Point mutations in a minibinder against a DUF1579 domain-containing protein

Target sequence: MTSHKIDGKWRGHYTYSDNPDRGSAFDASFTDSKGALSGEIVDDEWLGAAVLVGSFNYPTVRFTKQYTTLKVASIDYQGTMSDDGKTMSGKWVIYESELTMRGSWHAYRIDKQREKRTEKGRSEKEKLDSVF

Starting binder sequence: MKILTLTIKKEEDGYKASTKLEEKEEPLEGFTLKPKEYLEDNTTTFAVQGEESIEKVLKMLNDLKKAKGDKSRQEFYLYMLKRLIEQLAEEQQ

Modelled complex:
Amino acid sequence: MTSHKIDGKWRGHYTYSDNPDRGSAFDASFTDSKGALSGEIVDDEWLGAAVLVGSFNYPTVRFTKQYTTLKVASIDYQGTMSDDGKTMSGKWVIYESELTMRGSWHAYRIDKQREKRTEKGRSEKEKLDSVF
Amino acid sequence: MKILTLTIKKEEDGYKASTKLEEKEEPLEGFTLKPKEYLEDNTTTFAVQGEESIEKVLKMLNDLKKAKGDKSRQEFYLYMLKRLIEQLAEEQQ
Repeated sequence: MTSHKIDGKWRGHYTYSDNPDRGSAFDASFTDSKGALSGEIVDDEWLGAAVLVGSFNYPTVRFTKQYTTLKVASIDYQGTMSDDGKTMSGKWVIYESELTMRGSWHAYRIDKQREKRTEKGRSEKEKLDSVF
Repeated sequence: MKILTLTIKKEEDGYKASTKLEEKEEPLEGFTLKPKEYLEDNTTTFAVQGEESIEKVLKMLNDLKKAKGDKSRQEFYLYMLKRLIEQLAEEQQ
């Protein structure tokens, strides 16, 4: 059974349409309850934390991203999940009376076995033990 | 009370920001904390009061500076900076 479930952790990247070589990364955690999508996003840059609400009906994913640290216009994401269920890609847009911006995004599913260990490796005791 | 005055001027190929930090005896009133636009000079001036609020604004201003050369990102970050300052002013009413 091929898993087309969106639930779980994803690593993504978004770009701006007038400068597609530049952009920023994000981590996302999705929860799907009978097509009703919810979750959290943490951008690598800027304000960081956001919540998402939307829908997932394979292959179609749609959600709005709303920063929790600042009251700004939400960002509309839409896209599709790949046939193997390991990637997603699409477009994003933000509308505001004085600002309209758009771009692209993509994300890949995070394998739990590949989680980074660098957060654990900052232990002062372990560092001292490794010093000869 | 610490007051940060932030001035942002739109120029032909980017933005120029200047800051002034000062200490005042009394807090500023809410209407003085609203952004003030000087269209003839392409300049917007913001006033931010309080150490915590100033720290948040300076952190966001640093991110705006890192976006130099990326027009769309600079415009979005400036929009977010304006919204942050307005929100902080509302919270201090």

The target is a DUF1579 domain-containing protein from the Cyanobacteriota/Melainabacteria group, and the binder has 93 residues. The site combines target strand residues, including Y16, I94, E96, L99 and M101, with loops carrying D18, N19, R22 and G23; E45, W46 and L47; and L70, K71 and V72. The starting binder meets it mainly through helix 2, with further contacts from M60 in helix 1 and D70 in the loop between the helices.

All structures and effects on binding described here come from a prediction model, not from laboratory measurement. Each mutant is compared with the parent sequence, the best design up to that point.

1. K82P is expected to hurt binding. Binder K82, in helix 2, has no steady contact with the target, yet the mutant cannot be placed with confidence. Proline lacks the backbone NH needed for helical hydrogen bonding, so it probably distorts the helix that carries most of the interface.

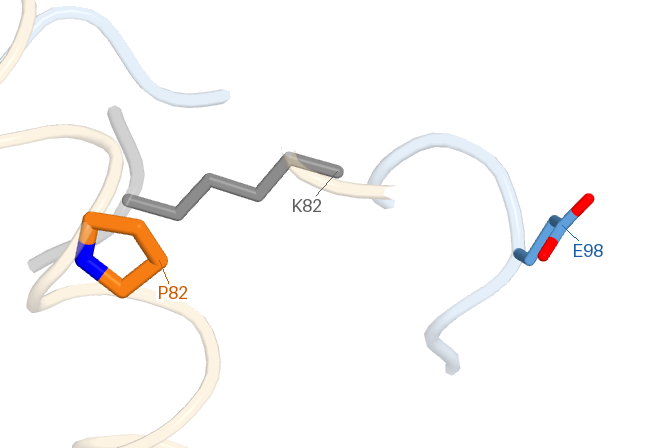
K82P near target E98, with the old side chain in gray, the new one in orange and target residues in blue. The close-ups each come from a single predicted structure, whose polar contacts are dashed; the text goes by what most predictions agree on, which may be fewer bonds.

2. M80F leaves predicted binding about the same. Binder M80, in helix 2, rests against target W46, L47, Y67 and L70. Phenylalanine keeps these contacts and also reaches target V72, while binder Y79 gains a hydrogen bond to target E96 and leaves L99. This nonpolar patch appears to accept a ring without rewarding it, and the parent sequence is kept.

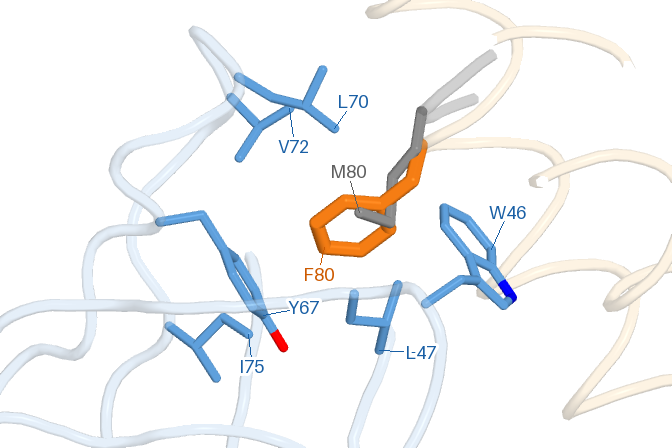
M80F with target W46, L47, Y67, L70 and V72.

3. The Y79R mutant is predicted to bind more weakly. In helix 2, binder Y79 lies against target V72, E96 and L99 and hydrogen bonds to the backbone of A73. Arginine might seem a good partner for E96, but no reliable binding pose emerges. A long, flexible cation may be a poor substitute for a ring on this partly nonpolar surface.

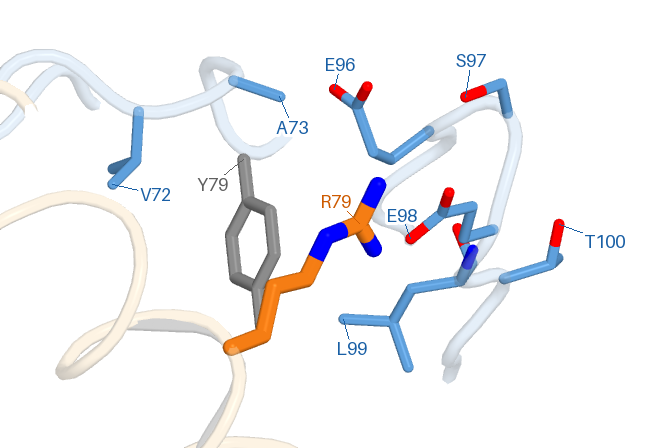
Y79R laid onto the parent's pose, near target V72, A73, E96 and L99.

4. M80L has no appreciable effect on predicted binding and is not carried forward. The binder shifts, and leucine contacts target L47, L70 and V72, giving up methionine's contacts with W46 and Y67. Binder Y79 again gains a hydrogen bond to target E96. Together with M80F, this suggests that position 80 tolerates hydrophobic side chains of different shapes.

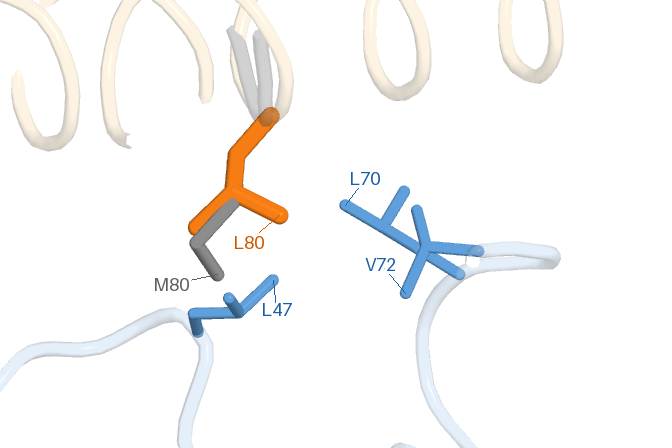
M80L with target L47, L70 and V72, the old binder laid onto the new pose.

5. With D70G, predicted binding is essentially unchanged. Binder loop residue D70 hydrogen bonds to target N19 and sits against it, whereas glycine only grazes D18 and N19 in a shifted pose. The hydrogen bond seems dispensable here, perhaps because water competes for such polar contacts. The parent sequence keeps D70.

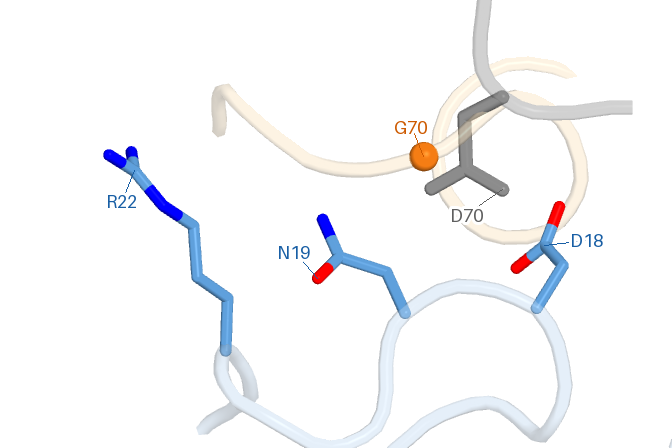
D70G with target D18, N19 and R22.

6. M60G is predicted to bind much more tightly. Binder M60, in helix 1, leans on target W46, which glycine scarcely reaches. The binder repositions: its D63 hydrogen bonds to the W46 backbone, despite approaching the like charge of target E45, and its Y77 settles against E45. Binder Y79 loses target V72 and A73, and M80 loses target Y67. Methionine's bulk may have prevented a better fit around W46. This mutant becomes the parent sequence.

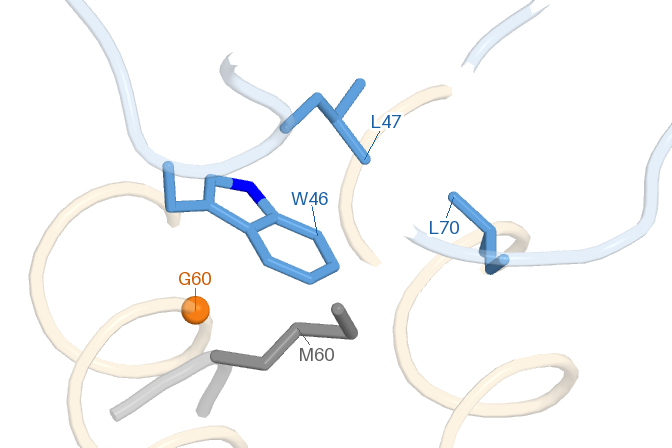
M60G with target W46, L47 and L70.

7. E75G is expected to hurt considerably. Glutamate and glycine at this helix 2 position both make only marginal contact with target M101, so direct contacts do not explain the result. Elsewhere, binder F76 loses target I94, Y77 loses its packing on W46, and the K68 backbone no longer bonds to R22. Glycine's flexibility may loosen this helix, even though it is favored at position 60 in helix 1.

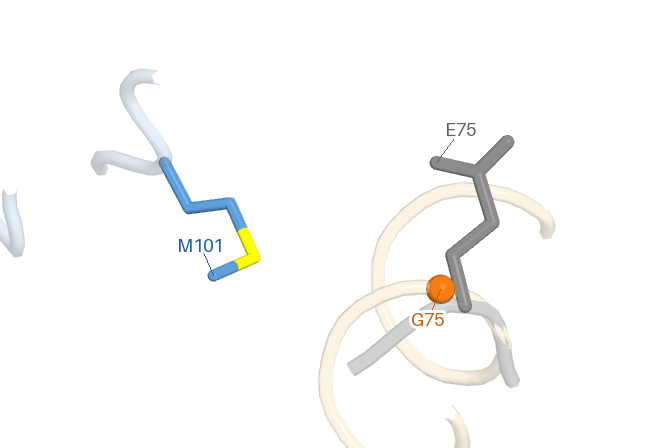
E75G with target M101.

8. Weaker binding is predicted for Y77L. In the parent sequence, Y77 of helix 2 hydrogen bonds to target S24 and E45 and lies against E45, W46 and L47. Leucine, shorter and without a hydroxyl, only brushes target Y16, E45 and W46, and binder F76 exchanges target I94 for I75 and W92. Tyrosine probably suits this spot because it serves polar and nonpolar neighbors at once.

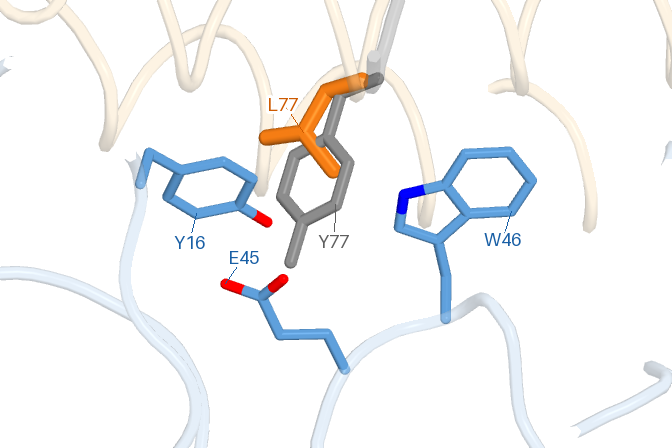
Y77L with target Y16, E45 and W46, the old binder laid onto the new pose.

9. F76M is expected to hurt. Binder F76, in helix 2, sits among target Y16, L47, I94, L99 and M101. Methionine retains Y16, I94 and M101 but loses both leucines, and binder R73 moves its hydrogen bond from the backbone of target G23 to that of R22. Hydrophobicity alone seems insufficient, as the broad ring appears to fill this space better than a slender chain.

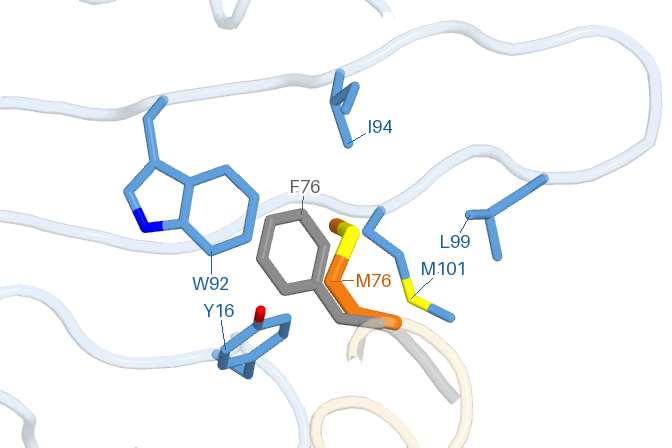
F76M with target Y16, I94, L99 and M101, the old binder laid onto the new pose.

10. The D70H mutant is predicted to bind far more weakly. Binder D70 now contacts target N19 and R22, hydrogen bonding to N19 and lying near the like charge of D18. Histidine removes that repulsion and rests on Y16 and N19, but the N19 hydrogen bond and the R22 contact disappear, as does the bond from the binder K68 backbone to R22. Since glycine was tolerated, albeit in an earlier parent, the ring's bulk is a likelier cause than the missing carboxylate.

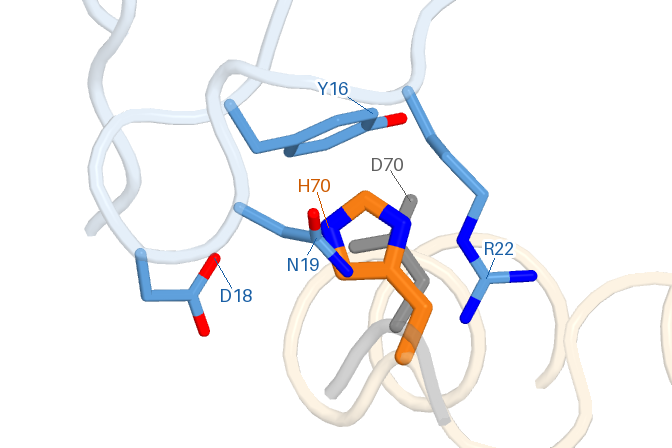
D70H with target Y16, D18, N19 and R22, the old binder laid onto the new pose.

11. K68H is expected to hurt substantially. Binder loop residue K68 hydrogen bonds to target R22 through its backbone, while H68 hardly meets R22. Binder F76 and Y77 also lose target L47, and Y79 trades its hydrogen bond to E96 for one to the A73 backbone. Because histidine has the same backbone groups, the effect is probably indirect, perhaps through a change in loop shape.

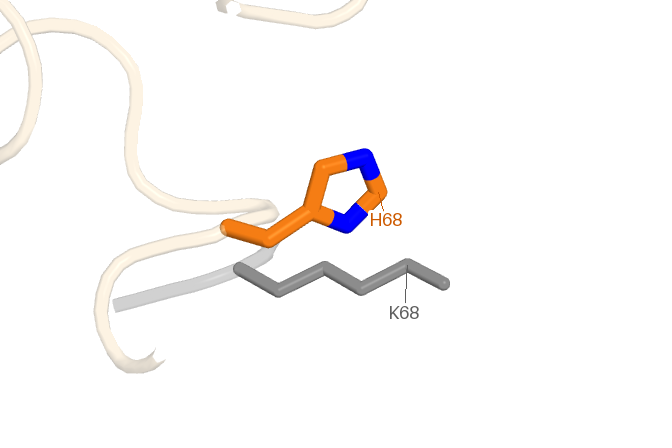
K68H, with no target residue close enough to be drawn.

12. Much weaker binding is predicted for R73L. Binder R73, in helix 2, forms a salt bridge with target E45, hydrogen bonds to the G23 backbone and lies against Y16 and G23. Leucine contacts Y16 and R22 but can make neither polar interaction, and binder S72 and F76 both lose target Y16. New hydrogen bonds elsewhere, including binder Y77 to target Y16, apparently do not compensate.

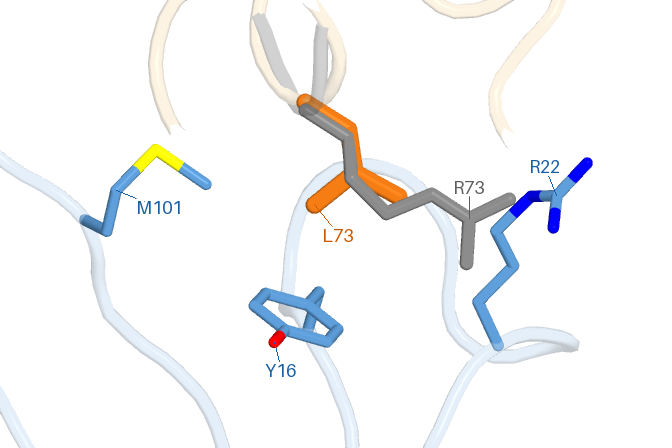
R73L with target Y16, R22 and M101, the old binder laid onto the new pose.

13. L81D is expected to hurt severely. Binder L81, in helix 2, contacts target W46, and with aspartate the model finds no dependable arrangement of the complex. A charge against the tryptophan ring would be costly to strip of water. Aspartate also forms helices poorly and may disturb the binder's own fold.

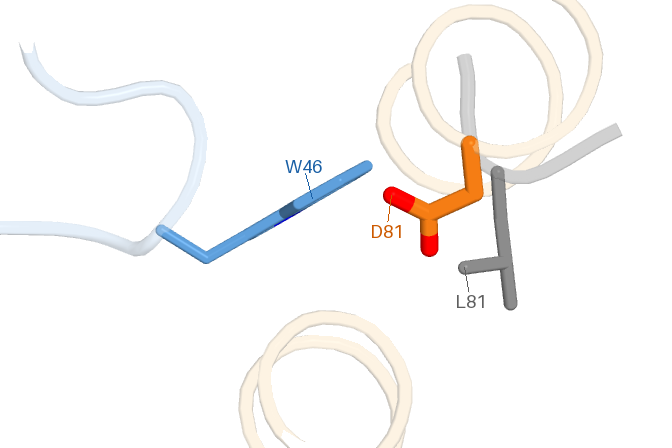
L81D laid onto the parent's pose, beside target W46.

14. The L84I mutant is predicted to bind much more weakly. Binder L84, in helix 2, only skims target W46, T69 and L70, whereas isoleucine makes fuller contact with W46 and L70. Binder D63, however, loses its packing against target E45, and the K68 backbone bond to R22 is gone. The local contacts do not account for so large a loss, though isoleucine's branch next to the backbone may strain the helix.

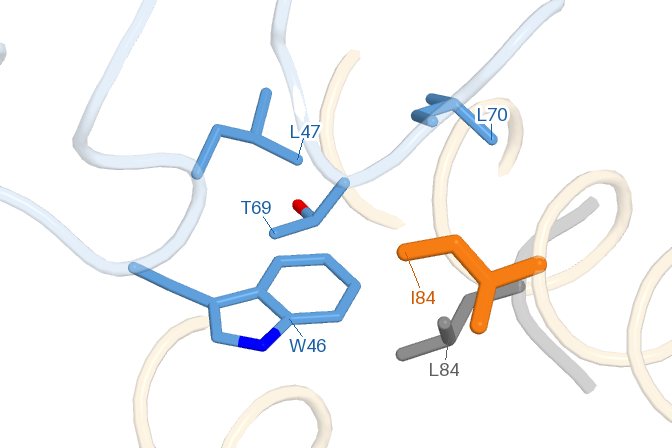
L84I with target W46, L47, T69 and L70.

15. R73V is expected to hurt greatly. Valine makes only glancing contact with target Y16, R22 and M101, in place of arginine's salt bridge to E45 and hydrogen bond to G23. Binder Y77 loses its own hydrogen bond to E45 as well. Taken with R73L, this suggests that the position needs arginine's reach and charged tip, which neither nonpolar replacement supplies.

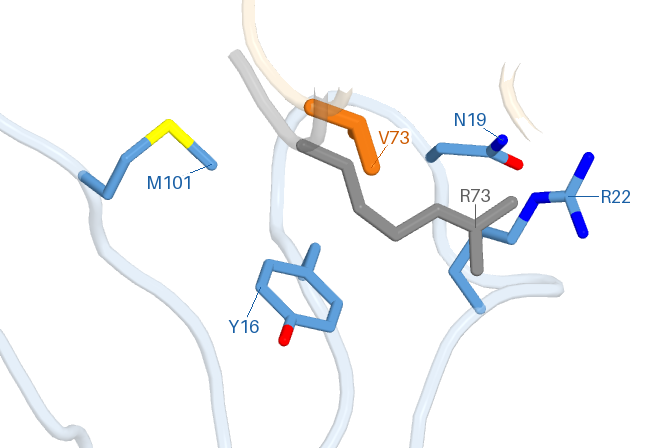
R73V with target Y16, N19, R22 and M101, the old binder laid onto the new pose.

16. For M80Q, the prediction is far weaker binding. Binder M80 now contacts target W46, L47, L70 and V72, and glutamine keeps only W46 and L47. The pose moves, and binder D63 loses its hydrogen bond to the W46 backbone. Glutamine is close to methionine in size, and phenylalanine and leucine were tolerated in the earlier parent, so a polar amide in a nonpolar patch is the probable cause.

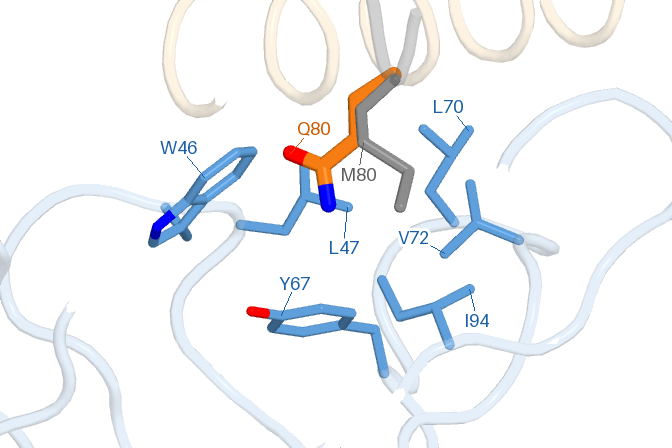
M80Q with target W46, L47, L70 and V72.

17. K59Y is expected to hurt markedly. Lysine and tyrosine at this helix 1 position both contact target W46. In the mutant, however, binder Y77 loses its packing on W46, F76 loses target I94, and D70 loses target R22. The retained contact leaves the result unexplained, but a rigid ring may crowd W46 and unseat helix 2.

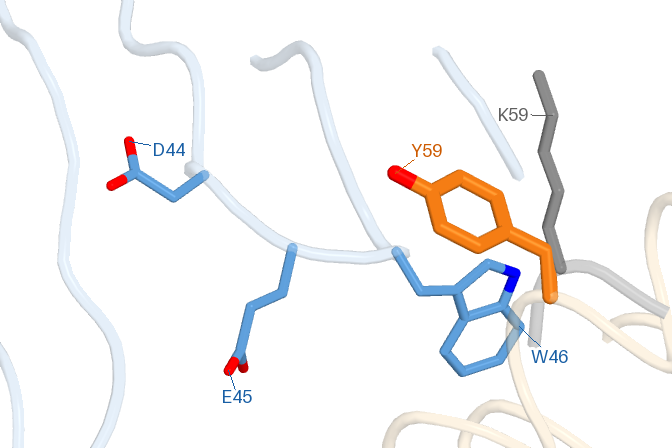
K59Y with target D44, E45 and W46.

18. The Y79H mutant is predicted to bind more tightly. In the parent sequence, binder Y79 hydrogen bonds to target E96 and lies against E96, E98 and L99. Histidine stays against E96 and L99 without that bond. Binder R83 gains a salt bridge to E96, and Y77 gains a hydrogen bond to target Y14. Unlike arginine, histidine preserves a ring here, and its smaller size may free E96 to pair with R83. The mutation is kept.

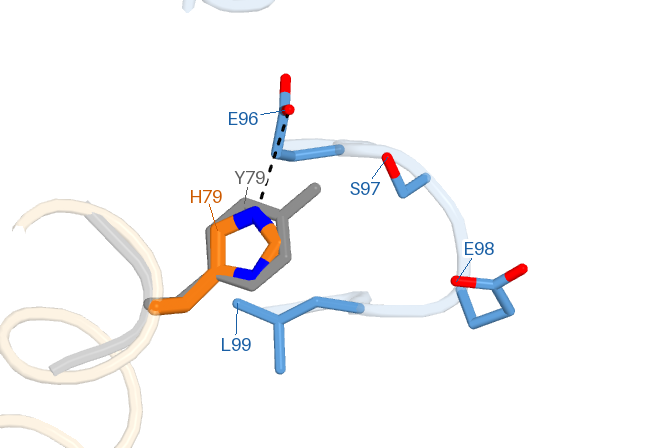
Y79H with target E96, S97, E98 and L99.

The best design overall carries M60G and Y79H. Its interface is modelled with confidence, and it is predicted to bind much more tightly than the starting binder.

Final binder sequence: MKILTLTIKKEEDGYKASTKLEEKEEPLEGFTLKPKEYLEDNTTTFAVQGEESIEKVLKGLNDLKKAKGDKSRQEFYLHMLKRLIEQLAEEQQ

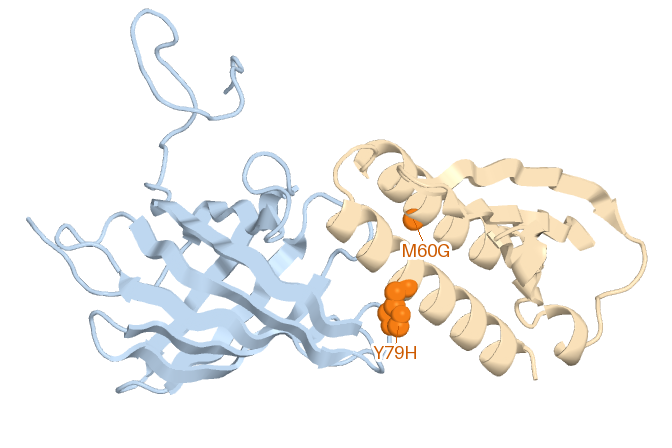
The final complex, with the target in pale blue, the binder in pale orange and side chains that differ from the start as orange spheres.

The predictions favor a binder that lays an intact helix across the target's nonpolar surface. Binder position 76 does better with phenylalanine than methionine against target Y16, I94 and M101. Position 80 needs a hydrophobic side chain for the patch around target L47, L70 and V72, where methionine, phenylalanine and leucine perform alike, and position 81 favors leucine over aspartate beside target W46.

Polar contacts border this core. The predictions favor arginine at binder position 73, reaching target E45 and G23, and tyrosine at 77, bonding to E45 while resting on W46 and L47. A compact histidine is preferred at 79, alongside a salt bridge from binder R83 to target E96. In helix 1, glycine is favored over methionine at 60, apparently leaving room around target W46.

The changes to avoid, according to the model, are proline at 82, glycine at 75 and isoleucine at 84 in the binding helix, polar replacements at 80 or 81, nonpolar replacements at 73, arginine at 79, and rings at 59, 68 or 70. Added local contact is no guarantee of tighter predicted binding, and the largest gain comes from removing a side chain that touches the target.